Biochemist: The target is an excisionase-family DNA binding domain-containing protein from Paenibacillaceae.

Target sequence: MSLSEKNLLTVKEARSELFDNAISEYKLYEMLRQGELPAVKVGAKYLLRRSSIIEWMAAQEQSALAGK

Starting nanobody: QVQLQESGGGLVQAGGSLRLSCAASERISSFYAMGWFRQGPGKEREFAAAILWGGSFTYYADSVKGRFTISRDNDKNTVYLQMNSLKPDDTAVYYCAALRITGVSIAENPNDYNYWGQGTQVTVSS

Structural biologist: Every structure and binding outcome here is a computational estimate, and none has been measured.

Biochemist: Numbering sequentially along each chain, what does Y59Q in the nanobody's CDR2 do?

Structural biologist: It underperforms the start in silico, so Y59 stays. The replacement trades an aromatic ring for a flexible amide, but neither version is placed reliably on the target, so contacts cannot explain the difference.

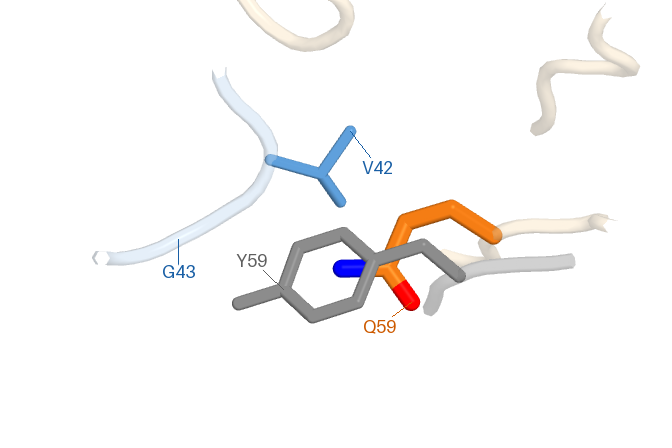
Y59Q near target V42 and G43, with the old side chain in gray, the new one in orange and target residues in blue. The close-ups each come from a single predicted structure, whose polar contacts are dashed; some don't hold up in repeat predictions, and the text doesn't count them.

Biochemist: What about L52I in CDR2 with I101V in CDR3?

Structural biologist: The pair outperforms the start in silico and becomes the running best. A credible pose now emerges, with I52 against target L8, V42 and L47, and V101 against target P38. Both side chains branch near the backbone and may suit these nonpolar surfaces, though I cannot credit either alone.

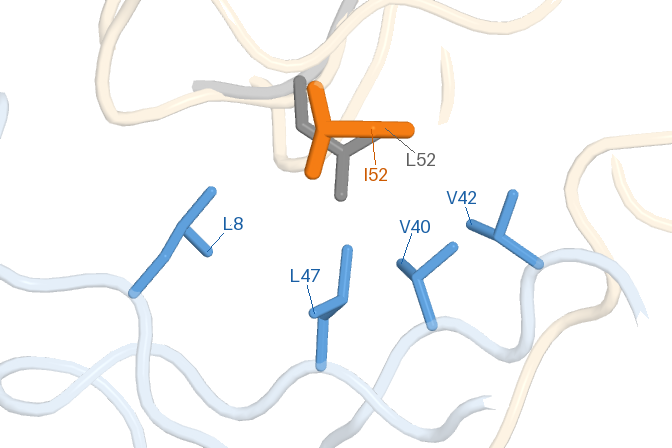
L52I with target L8, V40, V42 and L47.

Biochemist: And S30D, in CDR1?

Structural biologist: It is about level by the score and is not kept. Neither serine nor aspartate holds a lasting contact with the target, so the added charge apparently has no partner.

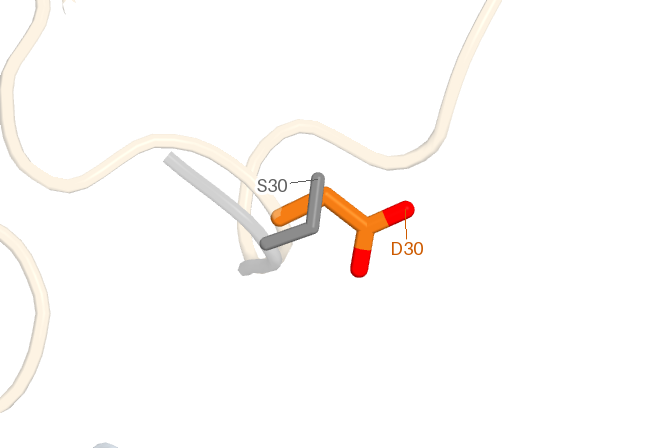
S30D, with no target residue close enough to draw.

Biochemist: How do W53M and F57Y in CDR2 fare with I106T in CDR3?

Structural biologist: They are expected to help, and all three are carried forward. W53 rests against target R49, whereas M53 only grazes R49 and L8. Y57 keeps the phenylalanine's contacts with target V42, K45 and L47, and position 106 brushes target K41 either way. The binder's I52 also gains target V40. Shedding the bulky tryptophan may let CDR2 settle, but these replacements are not tested separately.

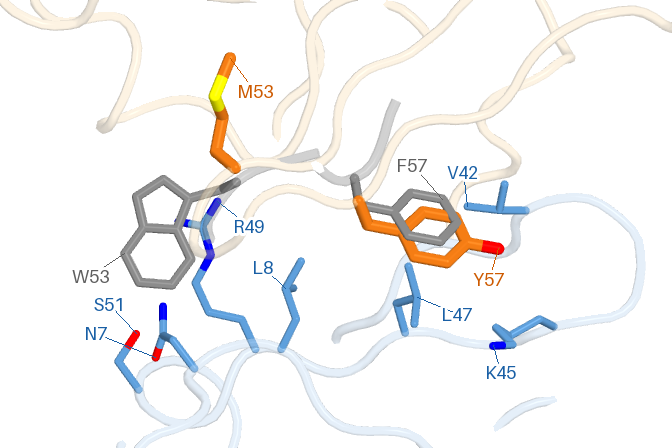
F57Y and W53M with target N7, L8, V42, K45, L47, R49 and S51.

Biochemist: What comes of S56D in CDR2 plus Y113W in CDR3?

Structural biologist: This design is superior by the score and takes over as the running best. Neither position engages the target consistently, before or after, so any effect seems indirect. The binder's Y32 and Y59 gain hydrogen bonds to the backbone of target L47 and G43, respectively, and V101 reaches target A39. Meanwhile I52 loses target V42 and L47, and Y59 stops packing against G43.

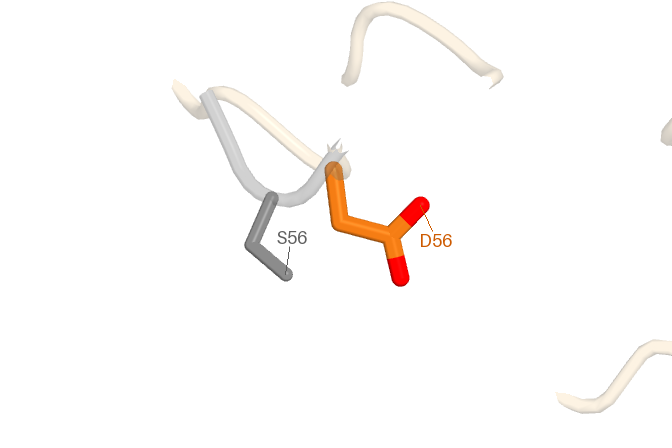
S56D, with no target residue within drawing range.

Biochemist: What happens with S105I in CDR3?

Structural biologist: It is expected to hurt badly, so serine stays. Both residues form backbone hydrogen bonds with target A39 and K41, pairing with the target's strand. Isoleucine adds contact with target V40, but the binder's V101 loses A39. I infer that extra bulk here disturbs the surrounding fit.

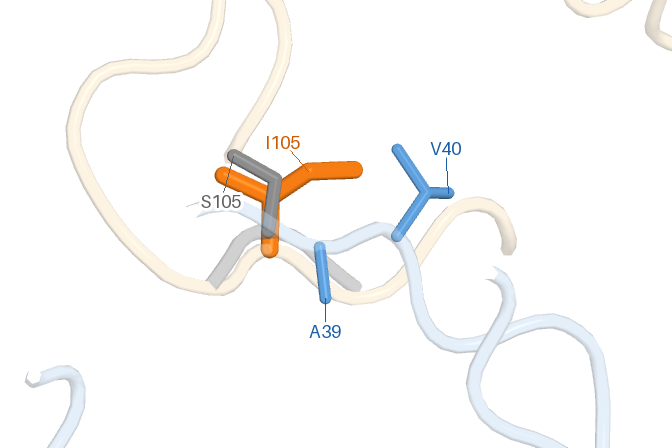
S105I with target A39 and V40.

Biochemist: And G103E with A107W, in the same loop?

Structural biologist: The design is far inferior by the score and is dropped. In the running best, G103 and A107 bond backbone to backbone with target A39 and K41, respectively. With the replacements, no dependable pose remains. Large side chains may obstruct that close pairing, though either one could be responsible.

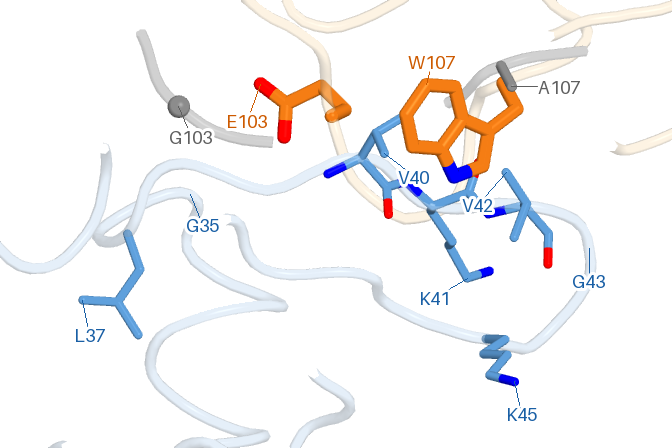
G103E and A107W overlaid on the earlier design's pose, with target G35, L37, V40, K41, V42, G43 and K45.

Biochemist: What does A107V do?

Structural biologist: It outperforms the running best in silico and is kept. Valine preserves alanine's backbone bond to target K41 and adds contacts with target V40 and V42. The binder's V104 also gains target A39, while Y32 loses its bond to target L47. Valine favors strand conformations and seems well sized for this greasy patch.

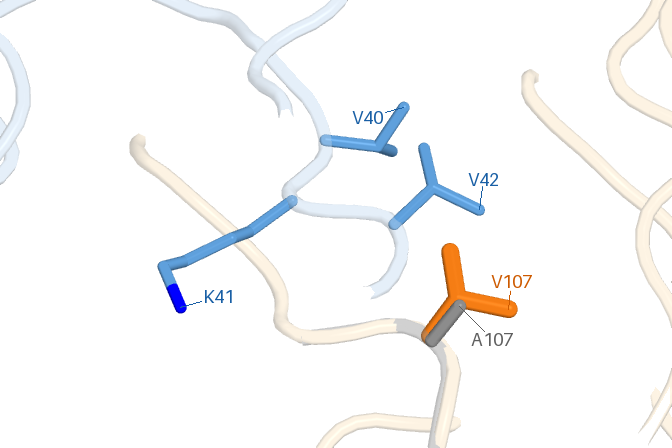
A107V with target V40, K41 and V42.

Biochemist: How about I52L and G54I in CDR2, with E108M in CDR3?

Structural biologist: Together they underperform by a wide margin in silico, and none is retained. I52 sits against target L8 and V40, while leucine only skims L8 and L47. I54 leans on target N7 and R49, where glycine merely brushes N7 and L8. M108 gives up glutamate's hydrogen bond to the backbone of target G43 for a faint touch on V42.

The binder's Y57 also swaps target L47 for L8, and Y32 and V104 lose target A39. The losses seem to outweigh the gains, but I cannot single out a cause.

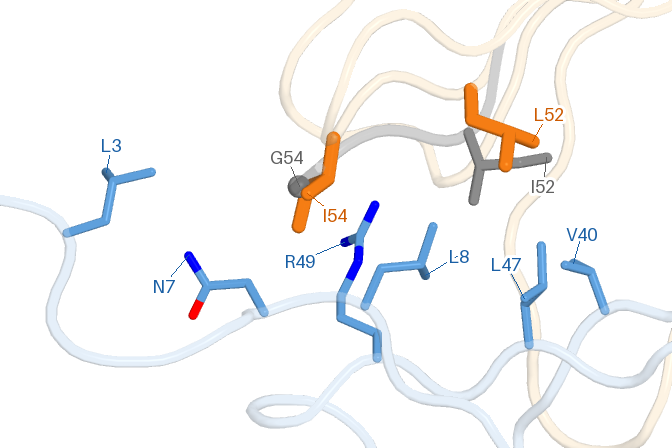
G54I and I52L with target L3, N7, L8, V40, L47 and R49.

Biochemist: And G54A by itself?

Structural biologist: That is expected to help, and it gives a new running best. Glycine's faint contacts become real packing against target N7, L8 and R49. The binder's Y57 gains target L8, although F31 loses a backbone hydrogen bond to R49. A methyl group probably fills a small gap, and may also stiffen the loop.

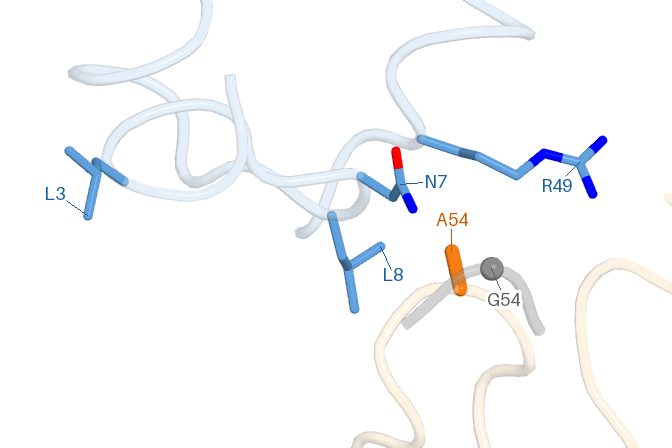
G54A with target L3, N7, L8 and R49.

Biochemist: Back in CDR3, what about S105V?

Structural biologist: It is inferior by the score, so we keep serine. The backbone bonds to target A39 and K41 persist, but valine adds no contact and the binder's Y32 loses A39. As with isoleucine, a branched, nonpolar side chain here seems to unsettle nearby packing.

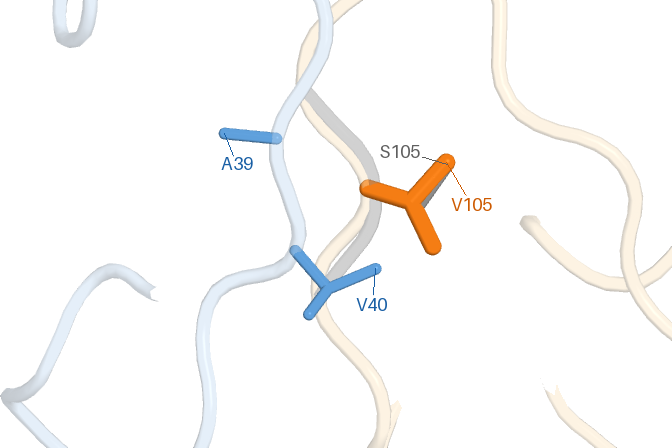
S105V with target A39 and V40.

Biochemist: And T106V next door?

Structural biologist: It performs about the same in silico, and threonine stays. The two residues are similar in shape and both only graze target K41, which suggests the hydroxyl matters little.

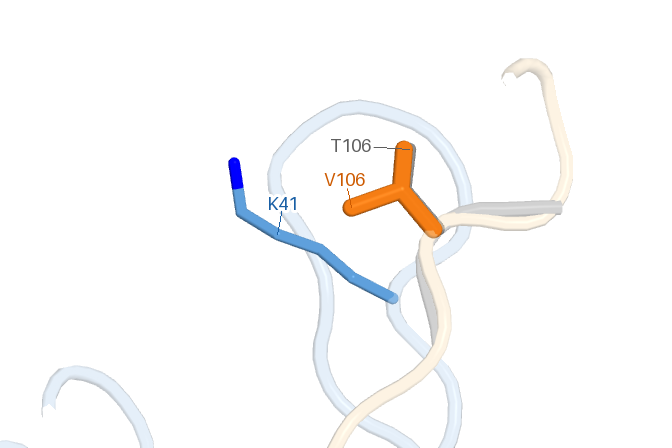
T106V with target K41.

Biochemist: Turning to CDR1, what does Y32E do?

Structural biologist: It is expected to hurt and is set aside. Y32 lies against target A39, V40 and R49 and hydrogen-bonds to the R49 backbone. Glutamate keeps V40, forms a salt bridge with R49 and bonds to target S52. However, the binder's I52 and V107 lose V40, and V101 loses A39. The new polar contacts apparently cannot make up for the packing the ring supports.

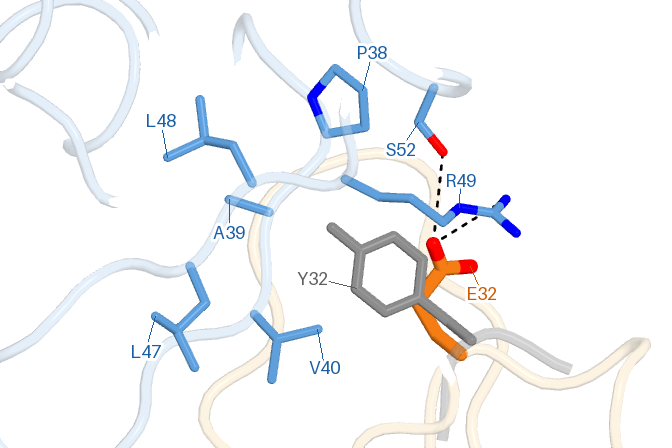
Y32E with target P38, A39, V40, L47, L48, R49 and S52.

Biochemist: What about the opposite charge, Y32R?

Structural biologist: That underperforms heavily in silico, so Y32 remains. Of tyrosine's contacts, arginine keeps only target V40. The binder's Y57 gains target V42, but V101 loses target P38 and A39, and V107 loses V40. A positive charge beside target R49 may compound the loss of the ring.

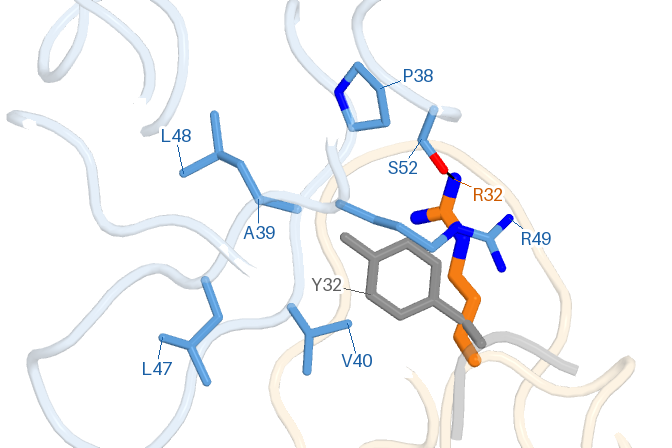
Y32R with target P38, A39, V40, L47, L48, R49 and S52.

Biochemist: And a nonpolar residue, Y32I?

Structural biologist: It is far inferior by the score and is discarded. Isoleucine meets only target R49, without the hydrogen bond, and the binder's V101 and V107 lose the same contacts as with arginine. Hydrophobicity alone seems insufficient, and tyrosine's flat, long shape may help seat CDR3.

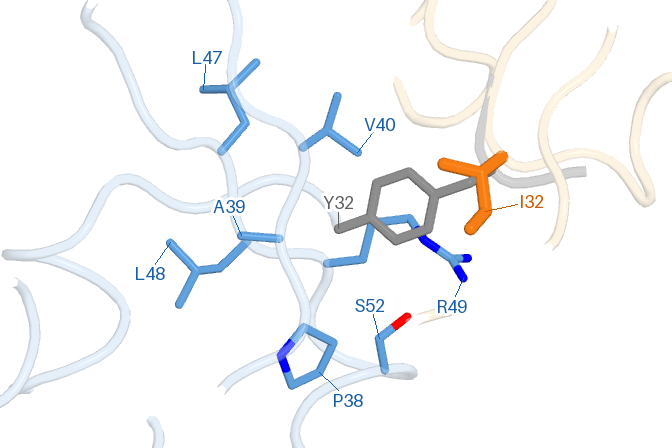
Y32I with target P38, A39, V40, L47, L48, R49 and S52.

Biochemist: How do T106Y, V107I and E108F fare together in CDR3?

Structural biologist: They are expected to hurt substantially, and the running best stands. Y106 makes fuller contact with target K41 than threonine does. I107 keeps the K41 backbone bond and target V42 but loses V40, and F108 trades the bond to target G43 for contact with V42.

The binder's Y32 gains target L8 and a bond to the L47 backbone but loses A39, while I52 loses target V40 and A54 loses L8. The combined bulk may shift the whole binder.

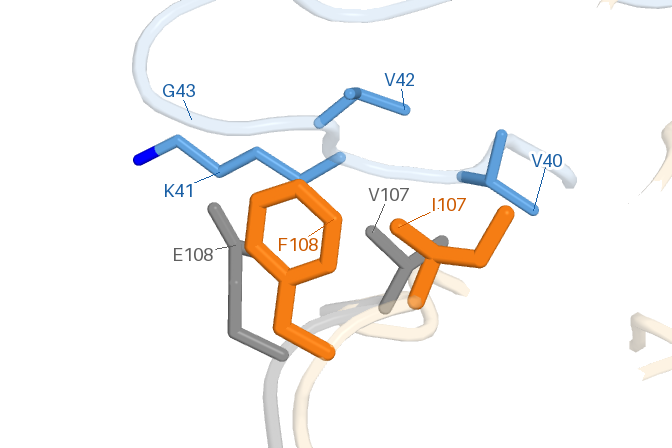
V107I and E108F with target V40, K41, V42 and G43.

Biochemist: What does V107K do?

Structural biologist: It underperforms sharply in silico, so valine stays. Valine nestles against target V40 and V42 and bonds to the K41 backbone, whereas the lysine design cannot be placed with any certainty. A long, charged side chain probably suits that nonpolar patch poorly.

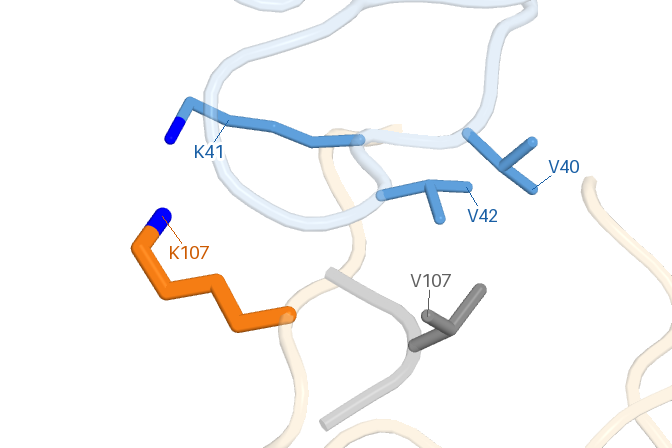
V107K overlaid on the earlier design's pose, with target V40, K41 and V42.

Biochemist: And Y57W and Y59G in CDR2, with S105G in CDR3?

Structural biologist: That design is much inferior by the score and is not adopted. W57 meets target L8 and L47 as tyrosine does, and G105 keeps the backbone bonds to target A39 and K41. G59 loses tyrosine's contact with target V42. The binder's E108 picks up V42, and V101 loses A39. The missing ring or the flexibility of two glycines could be costly, but neither is isolated.

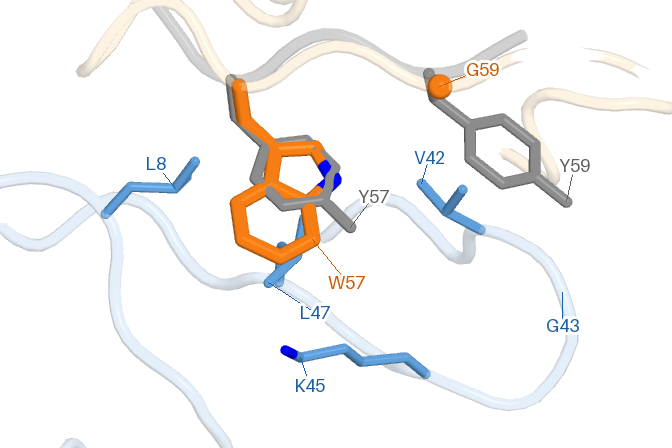
Y57W and Y59G with target L8, V42, G43, K45 and L47.

Biochemist: What about Y32F in CDR1 with A54G in CDR2?

Structural biologist: The pair is expected to hurt greatly and is dropped. F32 still lies against target A39, V40 and R49 but lacks the hydrogen bond to the R49 backbone. G54 returns to brushing target N7 and L8. The binder's F31 regains its bond to R49, while Y57 loses L8 and V101 loses A39. Undoing G54A likely explains some of this, and the missing hydroxyl may add to it.

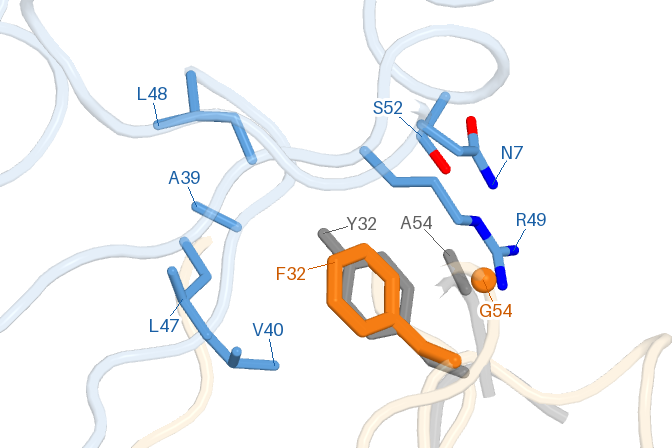
Y32F and A54G with target N7, A39, V40, L47, L48, R49 and S52.

Biochemist: Which design is best overall?

Structural biologist: The one completed by G54A, which also carries L52I, W53M, S56D, F57Y, I101V, I106T, A107V and Y113W. It far outperforms the start in silico, and its interface is predicted with confidence.

Final sequence: QVQLQESGGGLVQAGGSLRLSCAASERISSFYAMGWFRQGPGKEREFAAAIIMAGDYTYYADSVKGRFTISRDNDKNTVYLQMNSLKPDDTAVYYCAALRVTGVSTVENPNDWNYWGQGTQVTVSS

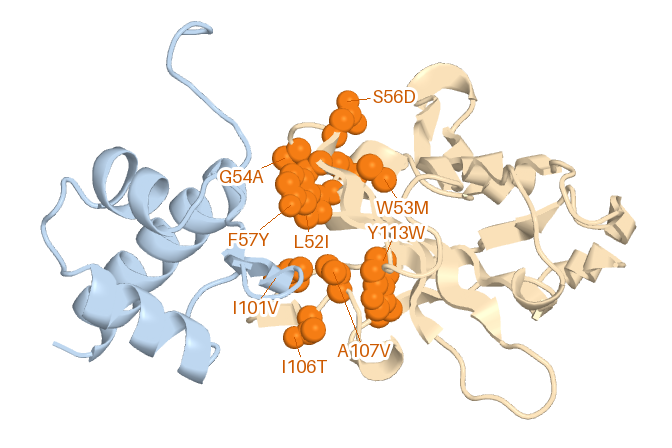
The whole final complex, with the target in pale blue, the binder in pale orange and side chains that differ from the start as orange spheres.

Biochemist: So what does this target want from a binder?

Structural biologist: The predictions favor a CDR3 that pairs with the target's strand at A39 and K41, through the backbone of G103, S105 and V107. They favor serine at 105 and a compact, nonpolar valine at 107 to cover target V40 and V42. Around these, V101 meets target P38 and A39, V104 meets target L32, G35 and Y46, and E108 bonds to the backbone of target G43.

In CDR1 they favor tyrosine at 32, whose ring spans target A39, V40 and R49. In CDR2 they favor isoleucine at 52 against target L8 and V40, a small alanine at 54 against N7, L8 and R49, and tyrosines at 57 and 59 covering L8, L47 and V42.

They argue against branched, nonpolar residues at 105, lysine at 107, charged or aliphatic substitutes for Y32, and several bulky replacements at once along CDR3. A new contact, even a salt bridge, tends not to pay in these models when neighboring residues lose their hold on target A39 and V40.